Tuning a nanobody against NADH dehydrogenase subunit NDUFA2

The surface we are looking at has two parts: a loop near the target's amino terminus and a helix near its carboxyl terminus. The target is NADH dehydrogenase [ubiquinone] 1 alpha subcomplex subunit 2, from Protostomia, and a nanobody lies across both parts. All the structures and effects you will see are model predictions, untested by experiment.

Here is the target: MAANAAKALRFGPRLKELRIHLCQKTPASQGVREFIETHYVPVKQSNPNFPILIRECSDIQPRVWARYEFGQESSSSLSNLSKDEVMKVVTQMATA

And here is the starting nanobody: EVQLVESGGGLVQAGGSLRLSCVASGITIEDHIMAWYRQPPGNERDWVATIFEDFTFYADSVKGRFTVSRDNAKNTLYLQMNSLEPEDTATYYCWDNTDNIWGQGTLVTVSS

Modelled complex:
Amino acid sequence: MAANAAKALRFGPRLKELRIHLCQKTPASQGVREFIETHYVPVKQSNPNFPILIRECSDIQPRVWARYEFGQESSSSLSNLSKDEVMKVVTQMATA
Amino acid sequence: EVQLVESGGGLVQAGGSLRLSCVASGITIEDHIMAWYRQPPGNERDWVATIFEDFTFYADSVKGRFTVSRDNAKNTLYLQMNSLEPEDTATYYCWDNTDNIWGQGTLVTVSS
């Protein structure tokens, strides 16, 4: 665990749920898999009571969904993004 | 003690500009995820902007008019607000996402 692992991304006041779908093997999901390997545990530790739903399915294009207050939702494609680009998208959606 | 103190709010006419500052003490914010939120009178707190490393993100309502930045030497987060409109009237809050610390806010009033 890096020295600053406890300072990982916190979800903003409006976010209620984050869902990530990916494929366990395809190149399109490589960055998402790397993001999860690197960041899931620190992010969960910073947000222990928030649902983070990770689902792996065959042959799907990777995508993230955010559910906010009052039933509002948004989503974004993670296809072919690098690990750092995935972190950028997740940071934007989680703090919105 | 650890705190964030916002300043730079005030009364400004529509079309004007303000620069808000958020000075951190007791912590270093250089590598932190930092954000600005605002709470219009009688309304919920809304997201304005987020900065992480050299990435910046903006609510659609402020894109092109507001710029978030930081000065690591001064341990300060900024929000440059241009082309202000009455709908921008709110108390503006600085948030250190990484440490989960909020400032107490600075009031911005935009008159027509």

Numbering runs sequentially along each chain, with no antibody scheme. The target's loop presents K7 through P13, and its helix presents M87, K88, T91, Q92 and T95. Every change is in the binder, and each mutant is compared with its parent, the best design so far.

We begin in CDR3. Carrying N97L, the binder forms a predicted interaction far weaker than the parent's. N97 rests against target R10 and hydrogen-bonds to its backbone. Leucine is similar in size but cannot make that bond, which may be why the model finds no reliable placement for the mutant.

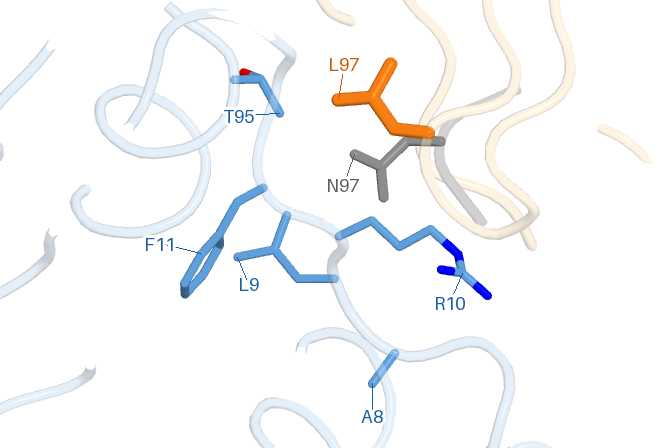
N97L, overlaid on the parent's pose near target L9, R10 and F11, with the old side chain gray, the new one orange and target residues blue. These views use one predicted model apiece and draw its polar contacts as dashes; the text follows the consensus of the predictions, so the two can differ.

With N97I in place, predicted binding falls steeply, and the pose is again uncertain. Isoleucine branches differently from leucine but is just as nonpolar, so together they suggest that the R10 backbone needs a polar partner.

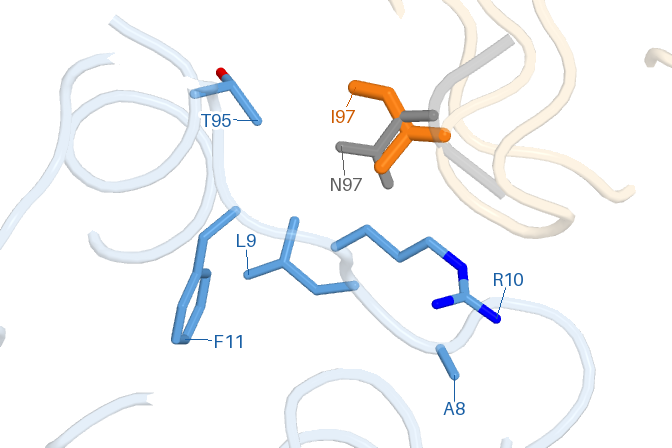
N97I beside target L9, R10 and F11.

Next is W95E, which plausibly binds much worse, according to the model. In the parent, this CDR3 tryptophan lies against target G12 and P13. Glutamate trades a broad ring for a small charged group, probably a poor cover for glycine and proline, and no dependable pose emerges.

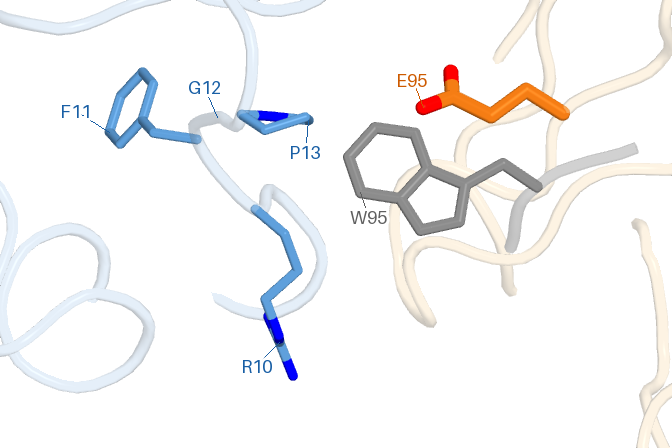
W95E beside target R10, G12 and P13.

The N100G mutant forms a weaker computed interaction than the parent. N100, also in CDR3, leans on target R10. Glycine removes that side chain and may loosen the loop, and the docking becomes uncertain.

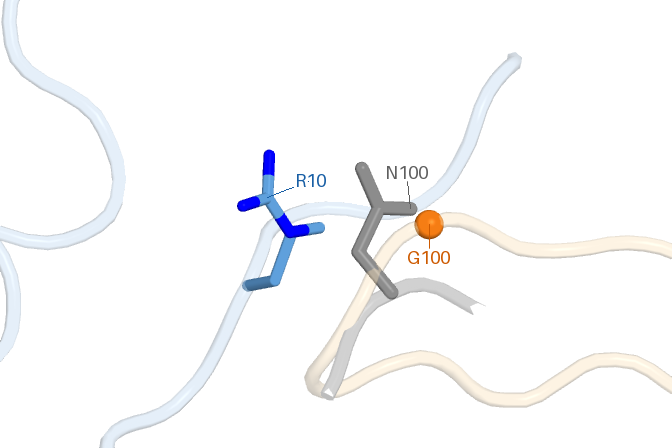
N100G beside target R10.

With I33L in CDR1, modelled binding drops sharply. I33 touches both parts of the site, L9 in the target's loop and T91 in its helix. Leucine merely moves a branch, yet the model cannot settle on a complex, so I infer that exact shape matters here.

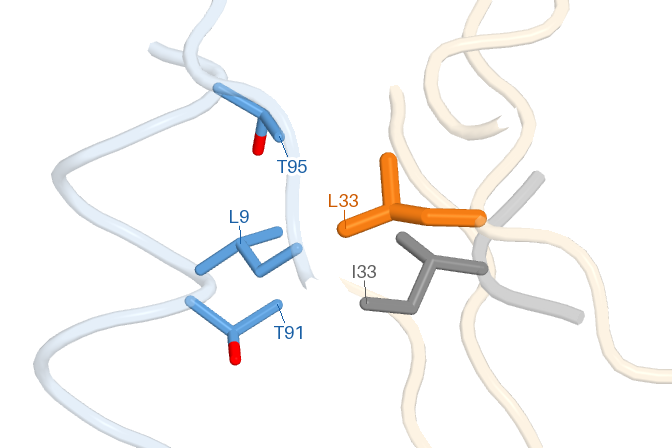
I33L beside target L9, T91 and T95.

In CDR2, F52I is predicted to bind about as well as the parent. The phenylalanine contacts target M87 and T91, while isoleucine keeps only T91. Apparently neither the ring nor the M87 contact is essential. With no gain, we keep F52.

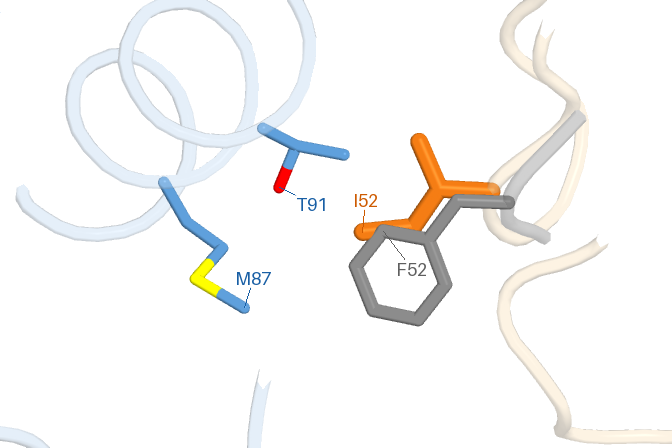
F52I beside target M87 and T91.

Carrying T98N, the binder forms a stronger predicted interaction than the parent. T98 in CDR3 simply rests on target K7, whereas asparagine hydrogen-bonds to the K7 backbone. Its longer polar side chain seems suited to reaching the loop's main chain. This mutant becomes the parent.

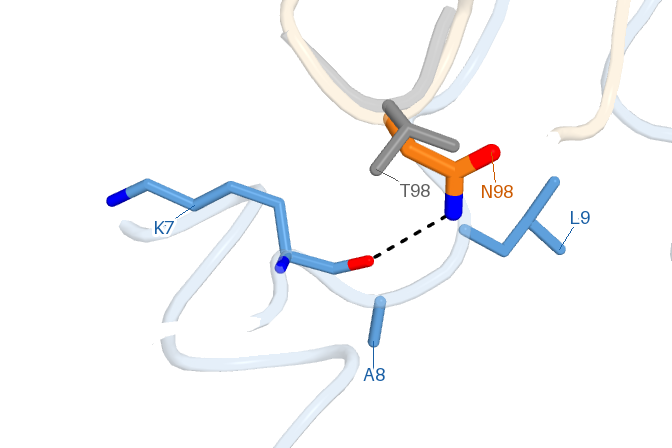
T98N beside target K7, A8 and L9.

With D99N next door, computed binding falls. D99 has no persistent contact with the target, and asparagine only grazes R10. Meanwhile, binder N98 loses its bond to the K7 backbone. The aspartate may help hold CDR3 in shape, or its charge may suit this basic loop.

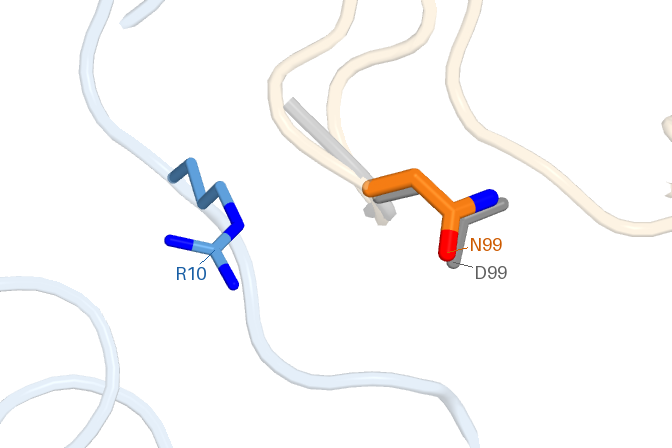
D99N near target R10.

Back in CDR2, F57I is expected to bind much worse. F57 lies on K88 and Q92 of the target's helix. A flat ring can cover the stems of such long side chains, which compact isoleucine probably cannot, and the mutant has no convincing pose.

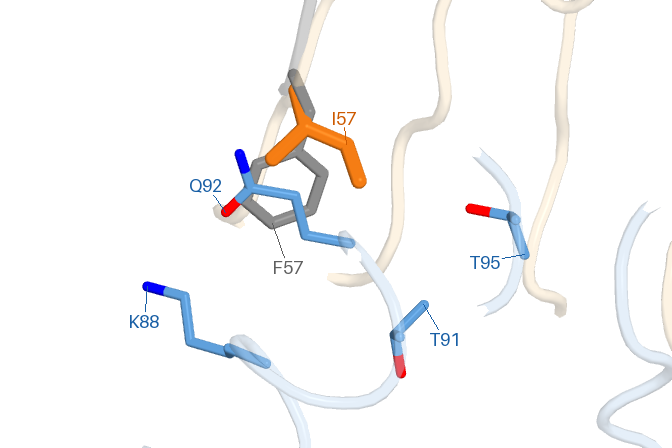
F57I beside target K88, T91 and Q92.

The W95H mutant forms a far weaker modelled interaction than the parent. In this parent, W95 sits against target R10 and G12. Histidine keeps an aromatic ring, but a smaller, more polar one, and the placement is uncertain. As with glutamate, the likely problem is losing tryptophan's broad surface.

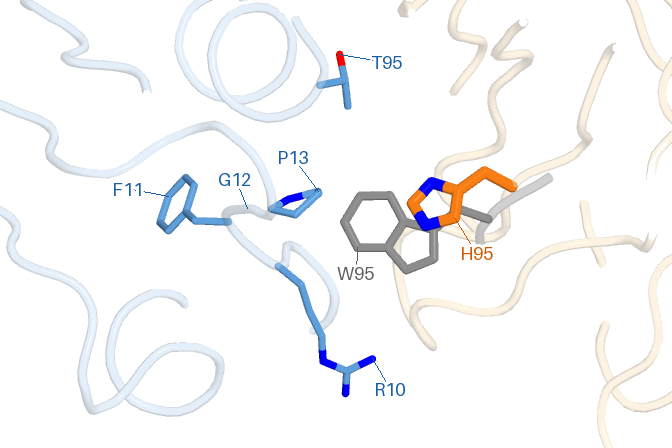
W95H beside target R10, G12 and P13.

With T50H and F55L together in CDR2, predicted binding falls a long way. T50 nestles against target T95 and hydrogen-bonds to it, while F55 lies on K88. Histidine could crowd the first site and leucine could cover the second less well. There is no trustworthy pose, and we cannot separate the effects.

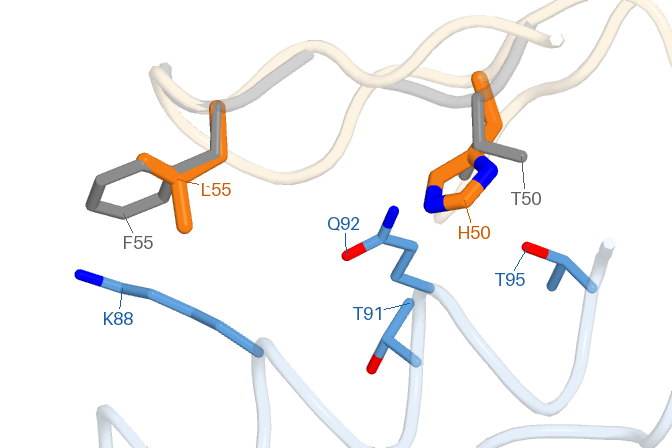
T50H and F55L, overlaid on the parent's pose near target K88 and T95.

Pair T50H with F55Q, and the model again expects much worse binding, with no settled pose. Glutamine offers target K88 a polar partner in place of a ring. The shared histidine is a natural suspect, but both mutants also lose F55, so either position could be responsible.

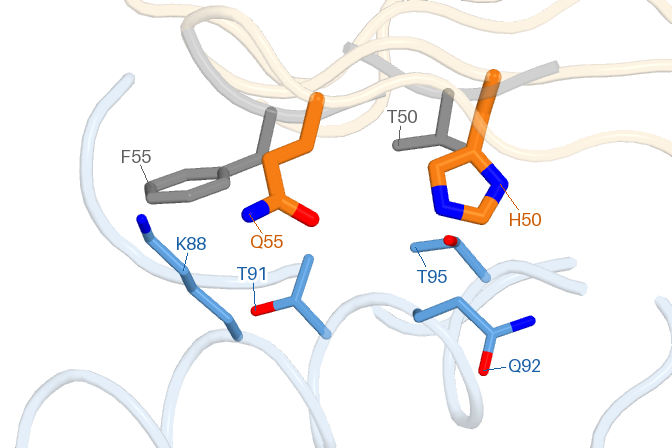
T50H and F55Q beside target K88 and T95.

Carrying F57L, the binder forms a predicted interaction far weaker than the parent's. Its pose is unresolved, as with isoleucine. Both replacements are hydrophobic, so the patch over target K88 and Q92 seems to need the ring's size or flatness as well.

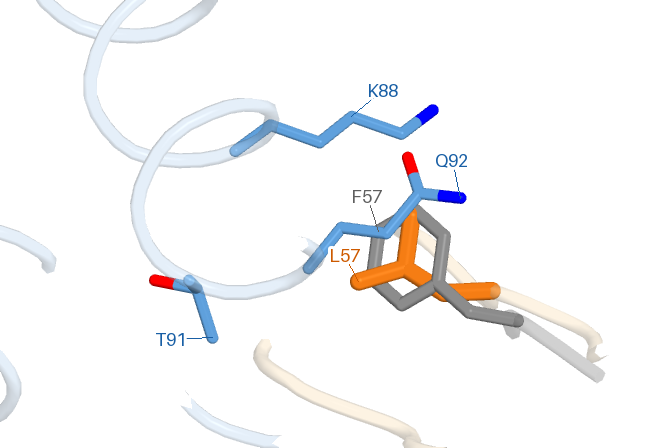
F57L beside target K88, T91 and Q92.

With H32N and N100D in place, computed binding rises. In CDR1, H32 has no lasting contact, and its replacement just brushes target K7. D100 keeps the old contact with target R10 and adds a salt bridge to it. That charge pairing is an attractive explanation, but neither change is tested alone. We carry both forward.

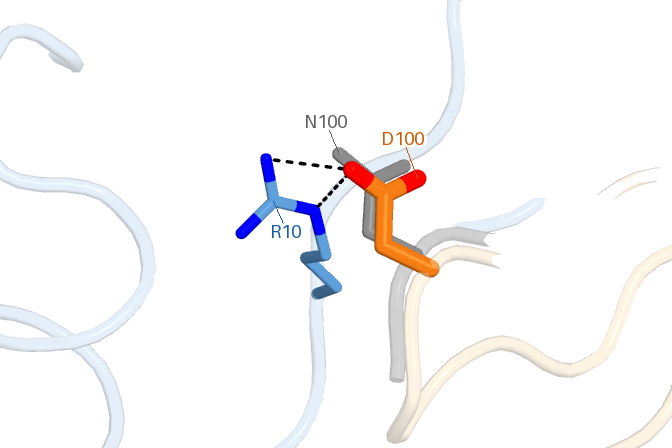
N100D beside target R10.

Now F52L, which the model expects to bind better than the parent. Phenylalanine touches target M87 and T91, whereas leucine touches K88 and T91. Isoleucine gave no gain earlier, so leucine's particular shape may fit this part of the helix more closely. This is our new parent.

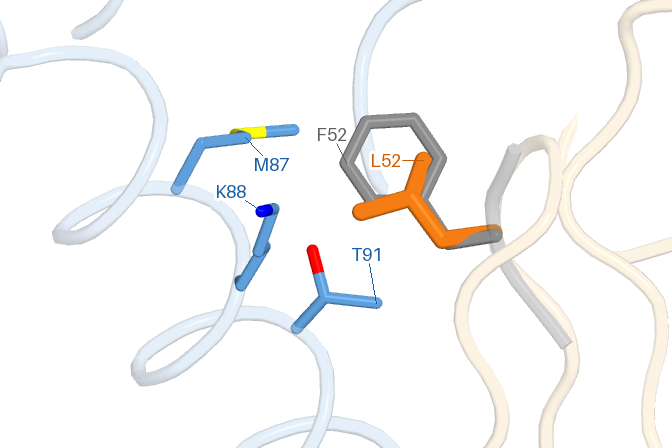
F52L beside target M87, K88 and T91.

Carrying L52Y and N97H, the binder forms a much weaker predicted interaction, without a reliable pose. Tyrosine puts a bulky polar ring where leucine meets target K88 and T91. Histidine can hydrogen-bond, but may not reproduce asparagine's geometry at the R10 backbone. Either change, or both, could account for the loss.

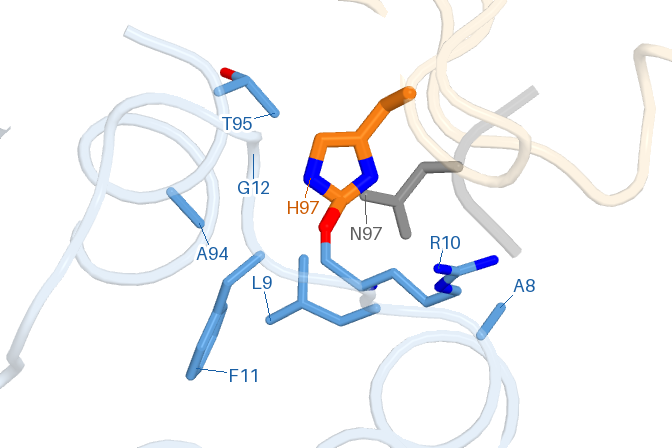
N97H beside target L9, R10 and F11.

With L52V, modelled binding falls steeply. Valine still touches target K88 and T91, and binder E53 even gains a salt bridge to K88. However, binder T50 loses its packing on T95, and N98 loses the bond it makes in this parent to the A8 backbone. Perhaps valine, shorter than leucine, isoleucine or phenylalanine, shifts how the whole binder sits.

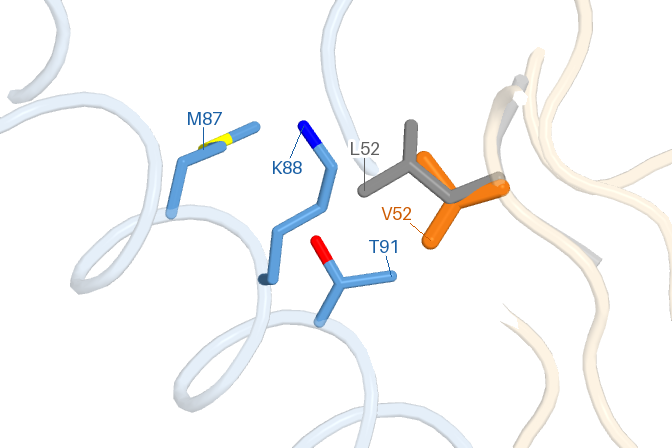
L52V beside target M87, K88 and T91.

In CDR1, D31N with I33S is predicted to bind much worse. D31 has no regular contact with the target, while I33 spans L9 and T91. Small, polar serine probably leaves that space poorly filled, and the pose is uncertain. This fits the sensitivity seen with I33L, although D31N may contribute too.

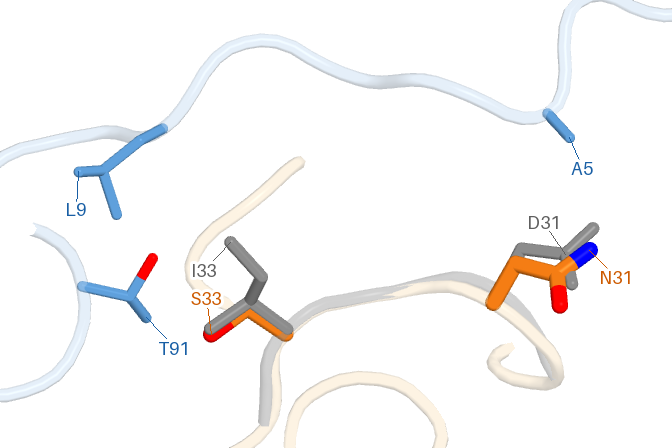
D31N and I33S, overlaid on the parent's pose near target A5, L9 and T91.

The best design overall carries H32N, F52L, T98N and N100D. It is predicted to bind far better than the starting nanobody, and the model is confident of its interface.

Here is its sequence: EVQLVESGGGLVQAGGSLRLSCVASGITIEDNIMAWYRQPPGNERDWVATILEDFTFYADSVKGRFTVSRDNAKNTLYLQMNSLEPEDTATYYCWDNNDDIWGQGTLVTVSS

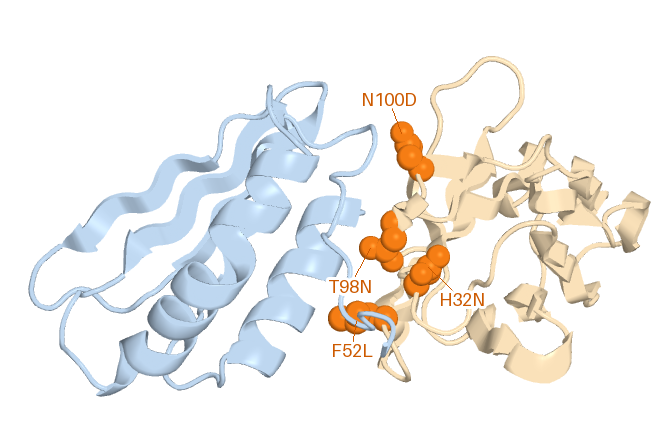
The whole final complex, with the target pale blue, the binder pale orange and the side chains that differ from the start as orange spheres.

So what does this target want? Along its loop, the predictions favor compact polar side chains next to a large aromatic one. In the final model, binder N97 bonds to the R10 backbone, N98 to the A8 backbone, and N32 to K7. D100 lies against R10, although the earlier salt bridge is not evident in this model. W95 covers R10 and G12, and D99 seems worth keeping despite its lack of direct contact.

Along the helix, the predictions favor nonpolar side chains of particular shapes: isoleucine at binder position 33 between L9 and T91, leucine at 52 against K88 and T91, and phenylalanine at 57 over K88 and Q92. T50, bonded to target T95, and F55, on K88, are best retained, though they were only changed together. The binder's framework adds Y37 and W102 on P13, W47 on T95 and A96, and E44 on F70, none of them varied here.

The predictions argue against nonpolar side chains at binder position 97, glycine at 100, valine at 52, and smaller replacements for the rings at 57 and 95. They also caution against assuming that one hydrophobic residue can stand in for another: leucine is favored at 52, yet strongly disfavored at 33 and 57.